A nanobody against an archaeal archease domain

A protein surface that mixes greasy and polar groups sets a binder two tasks at once: it must cover the nonpolar side chains, and it must offer hydrogen bonds to the polar groups that it shields from water. The site on this archaeal archease domain-containing protein was of that kind, with methionine and aromatic side chains lying among serines, amides and carboxylates. The structures and binding outcomes described here were all predicted by computation, with no measurement behind them.

Target sequence: MSAWTRPTTADIGLRVFSSSLDNLFCETTTGMQNLLMTKDSKVNINSIIRHSSQWNVSLRKNGTSDYEILLVKWLEEVLYRNEVHEEFLCELQIMIFDDDEYLNCNAQVDWVDSKLVEKGVEIKAVTSHELIIEQLKENQELGSKWEEVPSFVGPGWYCDIVFDI

Starting nanobody: QVQLVESGGGLVQAGGSLRLSCAASGFTFSRQVMYWYRQAPGKEREWVAAIAAIGWLTEYADSVKGRFTISRDNAKNTVYLQMNSLKPEDTAVYYCYVYVWGEYWGQGTQVTVSA

Modelled complex:
Amino acid sequence: MSAWTRPTTADIGLRVFSSSLDNLFCETTTGMQNLLMTKDSKVNINSIIRHSSQWNVSLRKNGTSDYEILLVKWLEEVLYRNEVHEEFLCELQIMIFDDDEYLNCNAQVDWVDSKLVEKGVEIKAVTSHELIIEQLKENQELGSKWEEVPSFVGPGWYCDIVFDI
Amino acid sequence: QVQLVESGGGLVQAGGSLRLSCAASGFTFSRQVMYWYRQAPGKEREWVAAIAAIGWLTEYADSVKGRFTISRDNAKNTVYLQMNSLKPEDTAVYYCYVYVWGEYWGQGTQVTVSA
């Protein structure tokens, strides 16, 4: 009889509650980047030379899950920039705007050379299952099924998201 | 408690210019994206422009690109819309908007562009 170790991918989730949709995207992005970094890298990143860029994604509106799809496109752009261009996002401002046919996410990004950032995990994908973006209305409660995550009362925006690690 | 008060509307001939202002209070203005919308008679309210908290990240509807400029002064809690090369199609009530723990609209300011 032989025992063999198999790789196990553990999913990691975030719940985010924010004052606006723009801040929800910012805080979700920052949350994703924090999951990637080692503890030491979180401390050291402020001493690395920063660069600024504008990054953009767009979605032709479909009327169904448009915010969720836009967030996935945005977070995949962030992961792509890190993997392909070696640009590790460390700070951002986001503007979400809705024109006639498109829902848009424009960001001003500060990034550092990804080679200088030590990562403890790899995010393989942003998943769309269990992804929710919704407004809470005034006095609407959002309970938590996790001990370490507080309950929230609207108004505001919340996001539940899972990353494939 | 959140208040948005627009001003600067009026009557102008085609090709003219106007500058709208929106004075904001009751929230942390310097951390919020601010928006301008407009509503022409008999039409639905439409987005015109947006400006992020950092005042140089801006976007515009295609119909106003190159003619309108959004800006902000965080020290005065005010957002502006400079409207140049105005056309009769720009005739509308213009609204300032923010979402900050809920939706907030100003009362609007009328812009009328005569041929």
């Amino acid at each position: 009889m032989s025992a063999w170790t198999r790789p196990t991918t553990a999913d990691i989730g975030l719940r985010v509650f924010s004052s606006s949709l723009d801040n929800l995207f910012c805080e979700t992005t920052t949350g994703m980047q924090n999951l990637l970094m080692t503890k030491d890298s979180k401390v050291n990143i402020n001493s690395i030379i920063r660069h600024s860029s504008q990054w953009n994604v767009s979605l032709r509106k479909n009327g169904t899950s448009d915010y969720e799809i836009l967030l996935v496109k945005w977070l995949e752009e962030v992961l792509y920039r890190n993997e392909v261009h070696e640009e590790f996002l460390c700070e951002l401002q986001i503007m979400i705007f809705d024109d006639d046919e498109y829902l848009n996410c424009n960001a001003q990004v500060d990034w550092v050379d990804s080679k200088l950032v030590e990562k403890g995990v790899e995010i393989k994908a942003v998943t769309s299952h269990e992804l929710i973006i919704e407004q809470l209305k005034e006095n609407q409660e959002l309970g938590s099924k996790w001990e370490e995550v507080p309950s929230f009362v609207g108004p505001g925006w919340y996001c539940d998201i899972v990353f494939d690690i | 408690q959140v208040q948005l008060v627009e001003s600067g509307g009026g009557l102008v001939q085609a090709g003219g210019s106007l500058r709208l202002s929106c004075a904001a209070s009751g929230f942390t203005f310097s951390r919020q994206v601010m928006y301008w919308y407009r509503q022409a008679p008999g039409k639905e309210r439409e987005w015109v422009a947006a400006i992020a908290a950092i005042g140089w990240l801006t976007e515009y509807a295609d119909s106003v690109k190159g003619r309108f400029t959004i800006s902000r002064d965080n020290a005065k809690n005010t957002v502006y819309l400079q409207m140049n090369s105005l056309k009769p199609e720009d005739t509308a009530v213009y609204y300032c908007y923010v979402y900050v723990w809920g939706e907030y609209w100003g009362q609007g300011t009328q812009v009328t562009v005569s041929a």

Residues were numbered sequentially along each chain, not by an antibody scheme. Each candidate carried several swaps in the nanobody, made on the best design so far, called the template.

The first candidate changed leucine 57, threonine 58 and glycine 102 each to isoleucine. Predicted binding was greatly reduced. In the binder's CDR2 loop, Leu57 had rested on the target's Met95, Asn106 and Ala107, whereas the other two residues only grazed the surface. No reliable placement emerged to explain the loss, and the starting design remained the template.

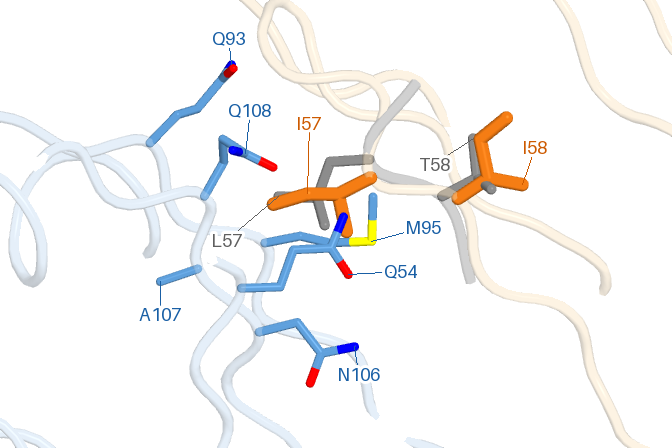
Leucine 57 and threonine 58 to isoleucine near target Met95 and Asn106, with old side chains gray, new ones orange and target residues blue. Throughout, dashed lines are the polar contacts of just the one model drawn; the text goes by what most predictions agree on, which may be fewer bonds.

The second candidate took arginine 31 to serine, glutamine 32 to glutamate and leucine 57 to phenylalanine. It was a better predicted binder and became the template. The two CDR1 positions made little contact before or after. Binder Phe57 kept the leucine's partners and also reached target Gln54, Gln93 and Gln108. A flat ring plausibly covered these strands more fully, although its contribution was not isolated.

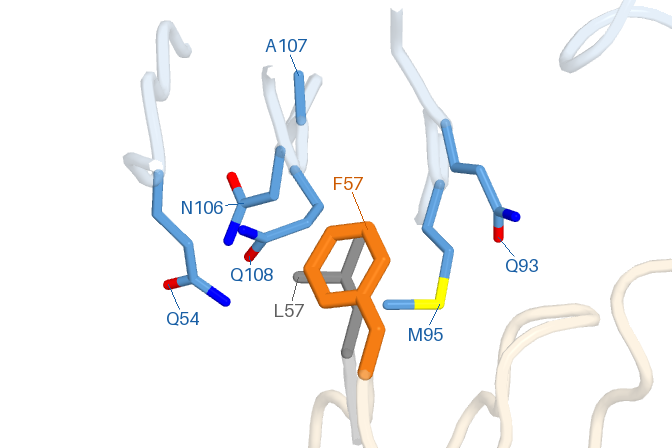
Leucine 57 to phenylalanine among target Gln54, Gln93, Met95 and Gln108.

With phenylalanine 57 to valine, tyrosine 99 to aspartate and glycine 102 to alanine, computed binding went down sharply. The valine no longer reached target Gln93, Asn106 or Ala107. In CDR3, the aspartate kept a hydrogen bond to target Trp157 but lost the tyrosine's bond to Gln135 and most of its packing. Shrinking both aromatic residues probably left too little surface covered.

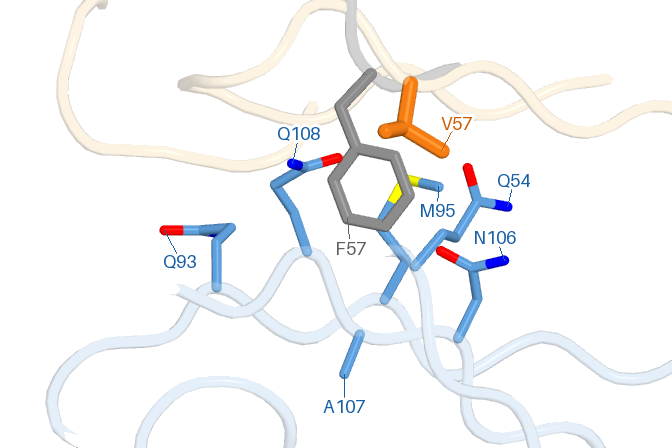
Phenylalanine 57 to valine beside target Gln54, Met95 and Gln108.

The next candidate combined isoleucine 54 to leucine, glutamate 59 to isoleucine and tryptophan 101 to phenylalanine, and was expected to be a much weaker binder. Binder Glu59 had hydrogen-bonded to target Asn106, and binder Trp101 had lain against target Phe17, Ser18, Ser19, Pro155 and Gly156. Either loss might have mattered, but the new complex was too uncertain to interpret.

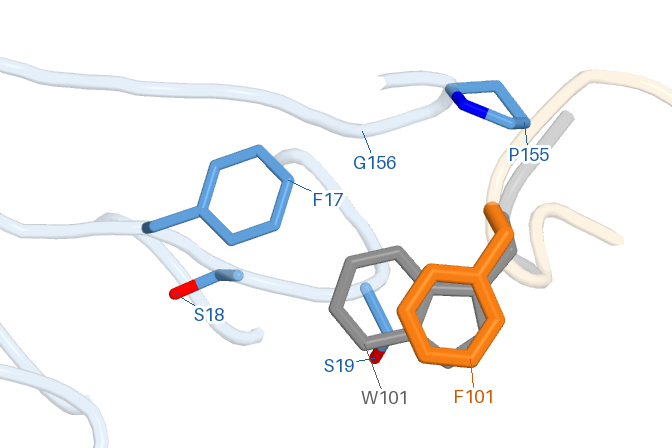
Tryptophan 101 to phenylalanine, laid onto the template's pose, near target Phe17, Ser19 and Pro155.

Alanine 53 to proline was paired with tryptophan 56 to asparagine. Predicted binding was improved, and both swaps entered the template. The local contacts did not explain this: the proline, like the alanine, only brushed target Gln93, and the asparagine gave up packing on target Gln108. Elsewhere, binder Glu32 gained a hydrogen bond to target Asn23 and binder Ala52 settled against Gln93, while some contacts with target Asp98 and Asp99 disappeared. A small adjustment of the loop may have been responsible.

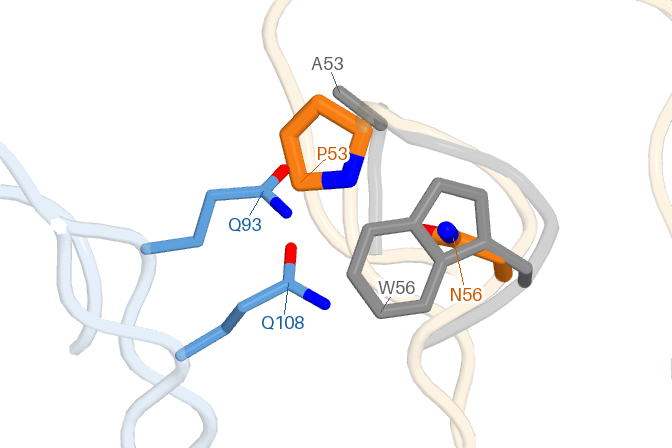
Tryptophan 56 to asparagine and alanine 53 to proline beside target Gln93 and Gln108.

Swapping valine 33 to isoleucine, phenylalanine 57 to threonine and tyrosine 99 to tryptophan was predicted to be severely damaging. Binder Val33 had sat against target Asp22 and Met95, and both aromatic residues had made broad contacts. With all three disturbed and no dependable model of the complex, the cause could not be assigned.

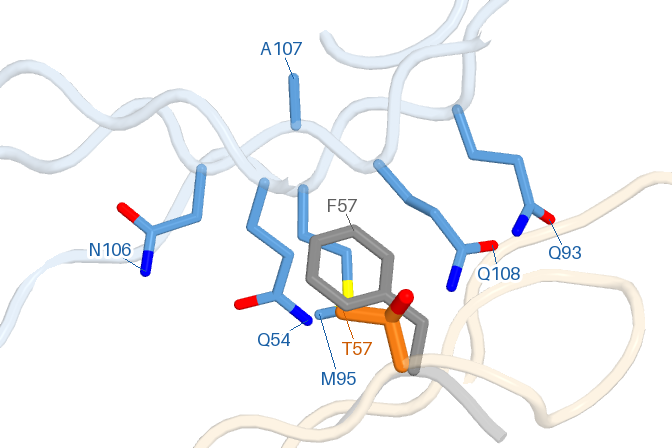
Phenylalanine 57 to threonine, laid onto the template's pose, near target Gln93, Met95 and Asn106.

The seventh candidate carried alanine 52 to tyrosine, asparagine 56 to threonine and phenylalanine 57 to glutamine. It was a far poorer predicted binder, with no well-defined position on the target. Binder Ala52 had already touched target Gln93 and Met95, so a tyrosine may have lacked room, and glutamine offered no ring to lay over the neighbouring strands.

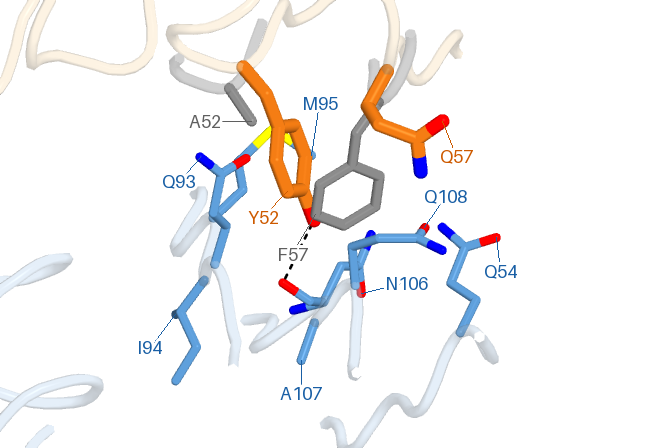
Phenylalanine 57 to glutamine and alanine 52 to tyrosine around target Gln93, Ile94 and Met95.

When isoleucine 54 to valine accompanied glutamate 59 to methionine, predicted binding was strongly reduced. The valine preserved both the packing and the backbone hydrogen bond with target Gln93. The methionine still lay on target Met95, Phe97 and Asn106, but lacked the glutamate's hydrogen bond to Asn106. That bond was a likely part of the cost, though contacts also shifted elsewhere, including loss of the bond from binder Glu32 to target Asn23.

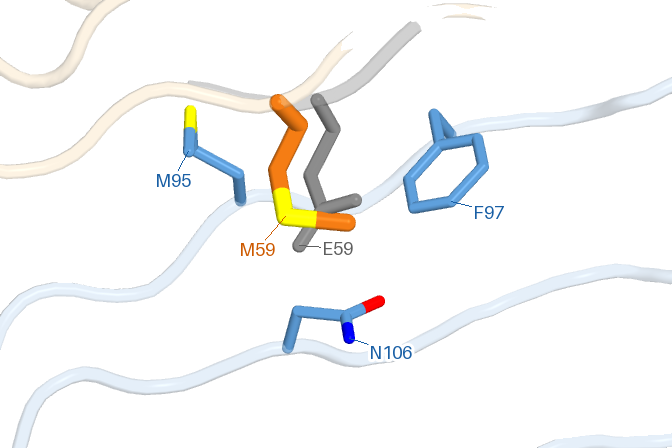
Glutamate 59 to methionine against target Met95, Phe97 and Asn106.

In CDR1, glutamate 32 to glutamine was tried with valine 33 to arginine. Computed binding went down steeply. The glutamate had bonded to target Asn23, and the valine had fitted against target Asp22 and Met95. Arginine might in principle have paired with that aspartate, but no credible complex formed, perhaps because the long side chain did not fit.

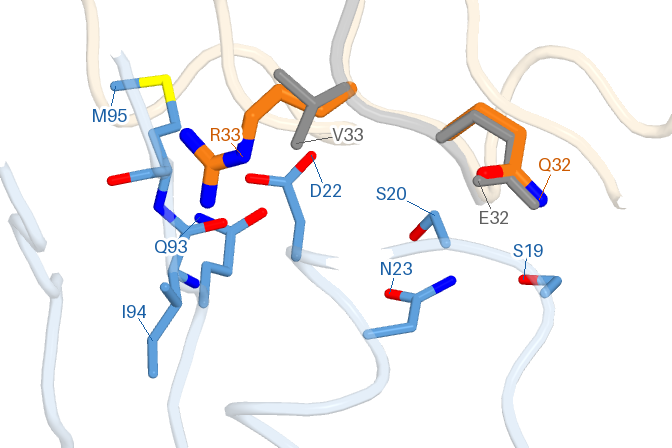
Valine 33 to arginine and glutamate 32 to glutamine, laid onto the template's pose, near target Asp22, Asn23 and Met95.

Valine 33 to aspartate, alanine 50 to tyrosine and glutamate 59 to isoleucine together gave a much poorer predicted binder. It could not be placed with any certainty. Judged from the template, the swaps would have put a negative charge beside target Asp22, added bulk near Met95 and removed a hydrogen bond to Asn106.

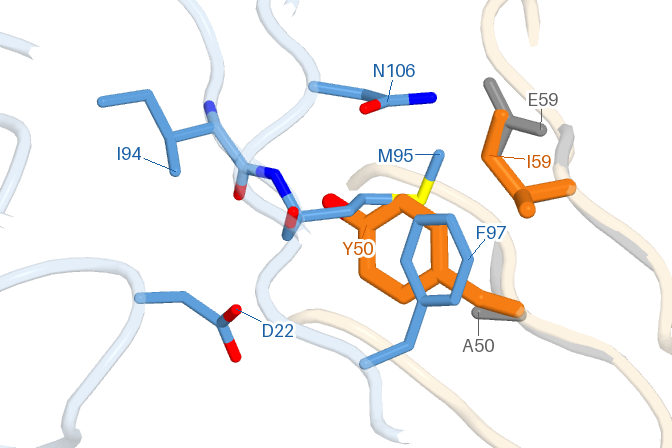
Glutamate 59 to isoleucine and alanine 50 to tyrosine, laid onto the template's pose, near target Met95, Phe97 and Asn106.

Another candidate changed glutamate 32 to arginine, valine 33 to phenylalanine and tryptophan 101 to phenylalanine. The set was predicted to be highly damaging. It reversed the charge next to target Asn23, enlarged the residue against Asp22 and Met95, and trimmed the ring by Pro155. The resulting structure was too doubtful to separate these effects.

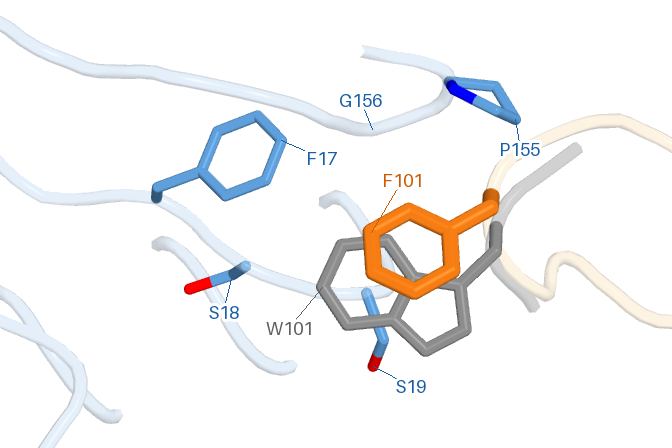
Tryptophan 101 to phenylalanine, overlaid on the template's pose, with target Ser18, Pro155 and Gly156.

After alanine 50 to leucine and isoleucine 54 to leucine, the nanobody was expected to be a weaker binder. It also docked differently. Binder Leu50 met target Ile69, and binder Leu54 met target Glu76, Leu79 and Ala125, where their predecessors had been next to Met95 and Gln93. Extra bulk near the methionine may have disfavored the original arrangement.

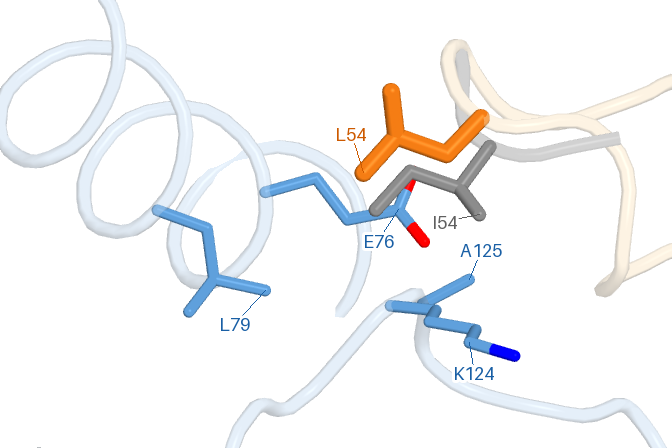
Isoleucine 54 to leucine, with the template binder laid onto the candidate's pose, near target Glu76, Leu79 and Ala125.

The thirteenth candidate took alanine 52 to glycine, phenylalanine 57 to tyrosine and tryptophan 101 to tyrosine. Predicted binding was greatly reduced. The nanobody again moved, with its Tyr57 on target Ile69, Val72, Ser128 and Leu131 and its Tyr101 without a lasting partner. Even these chemically modest swaps, taken together, failed to preserve the modelled binding mode.

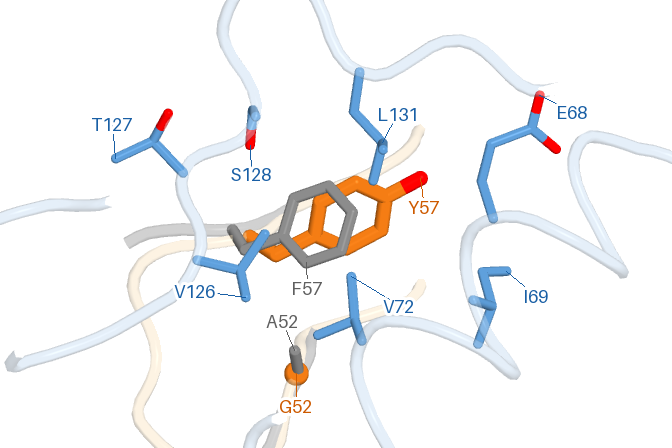
Phenylalanine 57 to tyrosine and alanine 52 to glycine, with the template binder laid onto the candidate's pose, near target Ile69, Val72 and Leu131.

For valine 33 to alanine, asparagine 56 to arginine and tyrosine 99 to phenylalanine, computed binding went down by a wide margin. The alanine scarcely reached target Asp22 and Met95, and the arginine stayed at the fringe by target Gln108. Lacking a hydroxyl, binder Phe99 lost the hydrogen bond to target Gln135 and lay against Leu21, Tyr67 and Trp157. Looser packing and the missing bond could both have contributed.

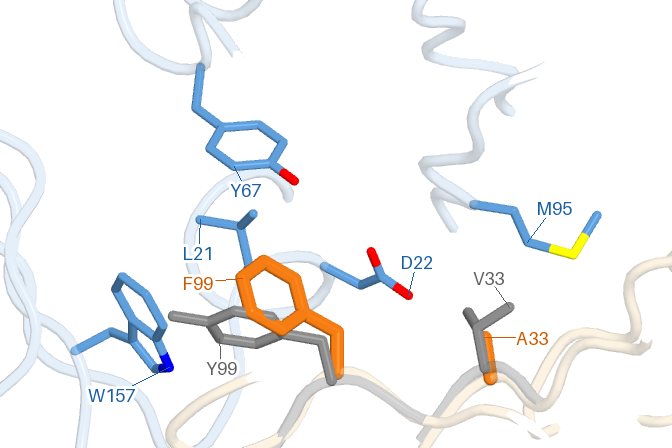
Tyrosine 99 to phenylalanine and valine 33 to alanine, with the template binder laid onto the candidate's pose, near target Leu21, Met95 and Trp157.

In CDR3, tyrosine 99 to threonine was combined with valine 100 to alanine and glutamate 103 to glutamine. Predicted binding was greatly improved, and this candidate became the template. Binder Thr99 nestled against target Leu21 and Trp157, hydrogen-bonding to the Leu21 backbone, to Asp22 and, through its own backbone, to Trp157. Binder Gln103, where the glutamate had made no stable contact, lay on Trp157 and took over the tyrosine's bond to target Gln135. Binder Ala100 remained marginal. Two polar residues appeared to share the work of one ring and add to it, although no swap was tested alone.

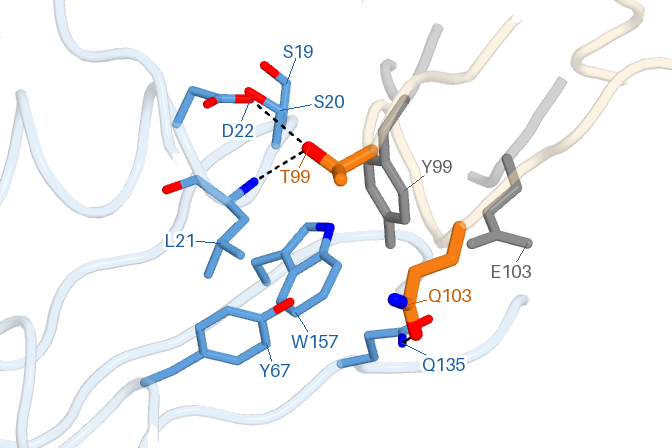
Tyrosine 99 to threonine and glutamate 103 to glutamine among target Leu21, Asp22, Gln135 and Trp157.

Glutamate 32 to histidine, alanine 52 to leucine and threonine 99 to valine produced a far poorer predicted binder. The glutamate had bonded to target Ser19, Ser20 and Asn23, of which the histidine kept only Ser19. Valine, shaped like threonine but without its hydroxyl, made none of the threonine's hydrogen bonds and merely leaned on Ser20. The leucine's added packing on target Ile94 and Met95 apparently could not repay these polar losses.

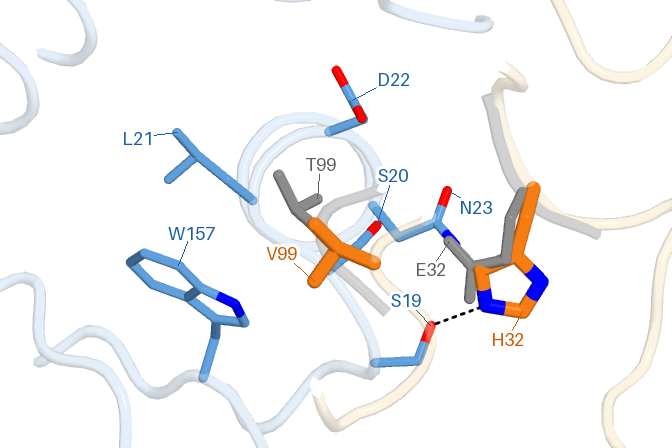
Threonine 99 to valine and glutamate 32 to histidine near target Ser19, Ser20, Asp22 and Asn23.

Pairing valine 33 to isoleucine with threonine 99 to glycine was predicted to be very damaging. Glycine removed the side chain that had engaged target Leu21 and Asp22, while isoleucine added bulk beside Asp22 and Met95. No trustworthy complex was obtained to show which mattered more.

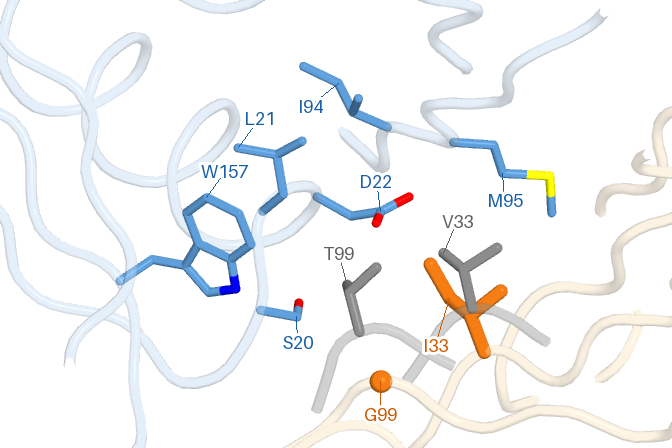
Threonine 99 to glycine and valine 33 to isoleucine near target Leu21, Asp22, Met95 and Trp157.

The best design overall was the fifteenth candidate, which had a confidently modelled interface and was expected to be a much stronger binder than the starting nanobody. It carried Ser31, Glu32 and Phe57 from the second candidate, Pro53 and Asn56 from the fifth, and its own Thr99, Ala100 and Gln103.

Final nanobody: QVQLVESGGGLVQAGGSLRLSCAASGFTFSSEVMYWYRQAPGKEREWVAAIAPIGNFTEYADSVKGRFTISRDNAKNTVYLQMNSLKPEDTAVYYCYVTAWGQYWGQGTQVTVSA

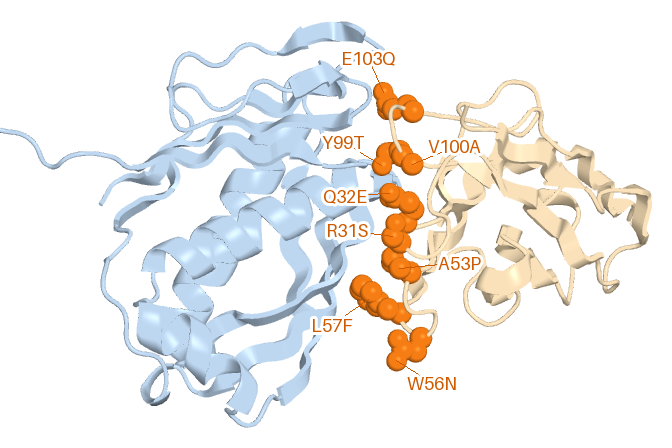
The whole final complex, with the target pale blue, the binder pale orange and side chains that differ from the start as orange spheres.

The predictions favored a binder that packed closely around target Met95. On the binder this meant a phenylalanine ring at 57, a compact valine at 33, alanines at 50 and 52, and a glutamate at 59 that both packed and hydrogen-bonded to target Gln54 and Asn106. Binder Ile54 held target Gln93, while binder Tyr35 and Trp47, which were never varied, lay on target Phe97.

Along the target's stretch from Ser19 to Asn23 and beside its Trp157, the predictions favored hydrogen-bonding side chains: glutamate at binder position 32, and threonine at 99 together with glutamine at 103. Binder Trp101 added a broad ring by target Pro155 and a backbone bond to Ser19. Predicted binding fell in candidates that resized or charged binder position 33, enlarged 50 or 52, replaced Phe57 or Trp101, or put nonpolar side chains at 59 or 99. Because the swaps always came in groups, each of these preferences remained an inference from combinations.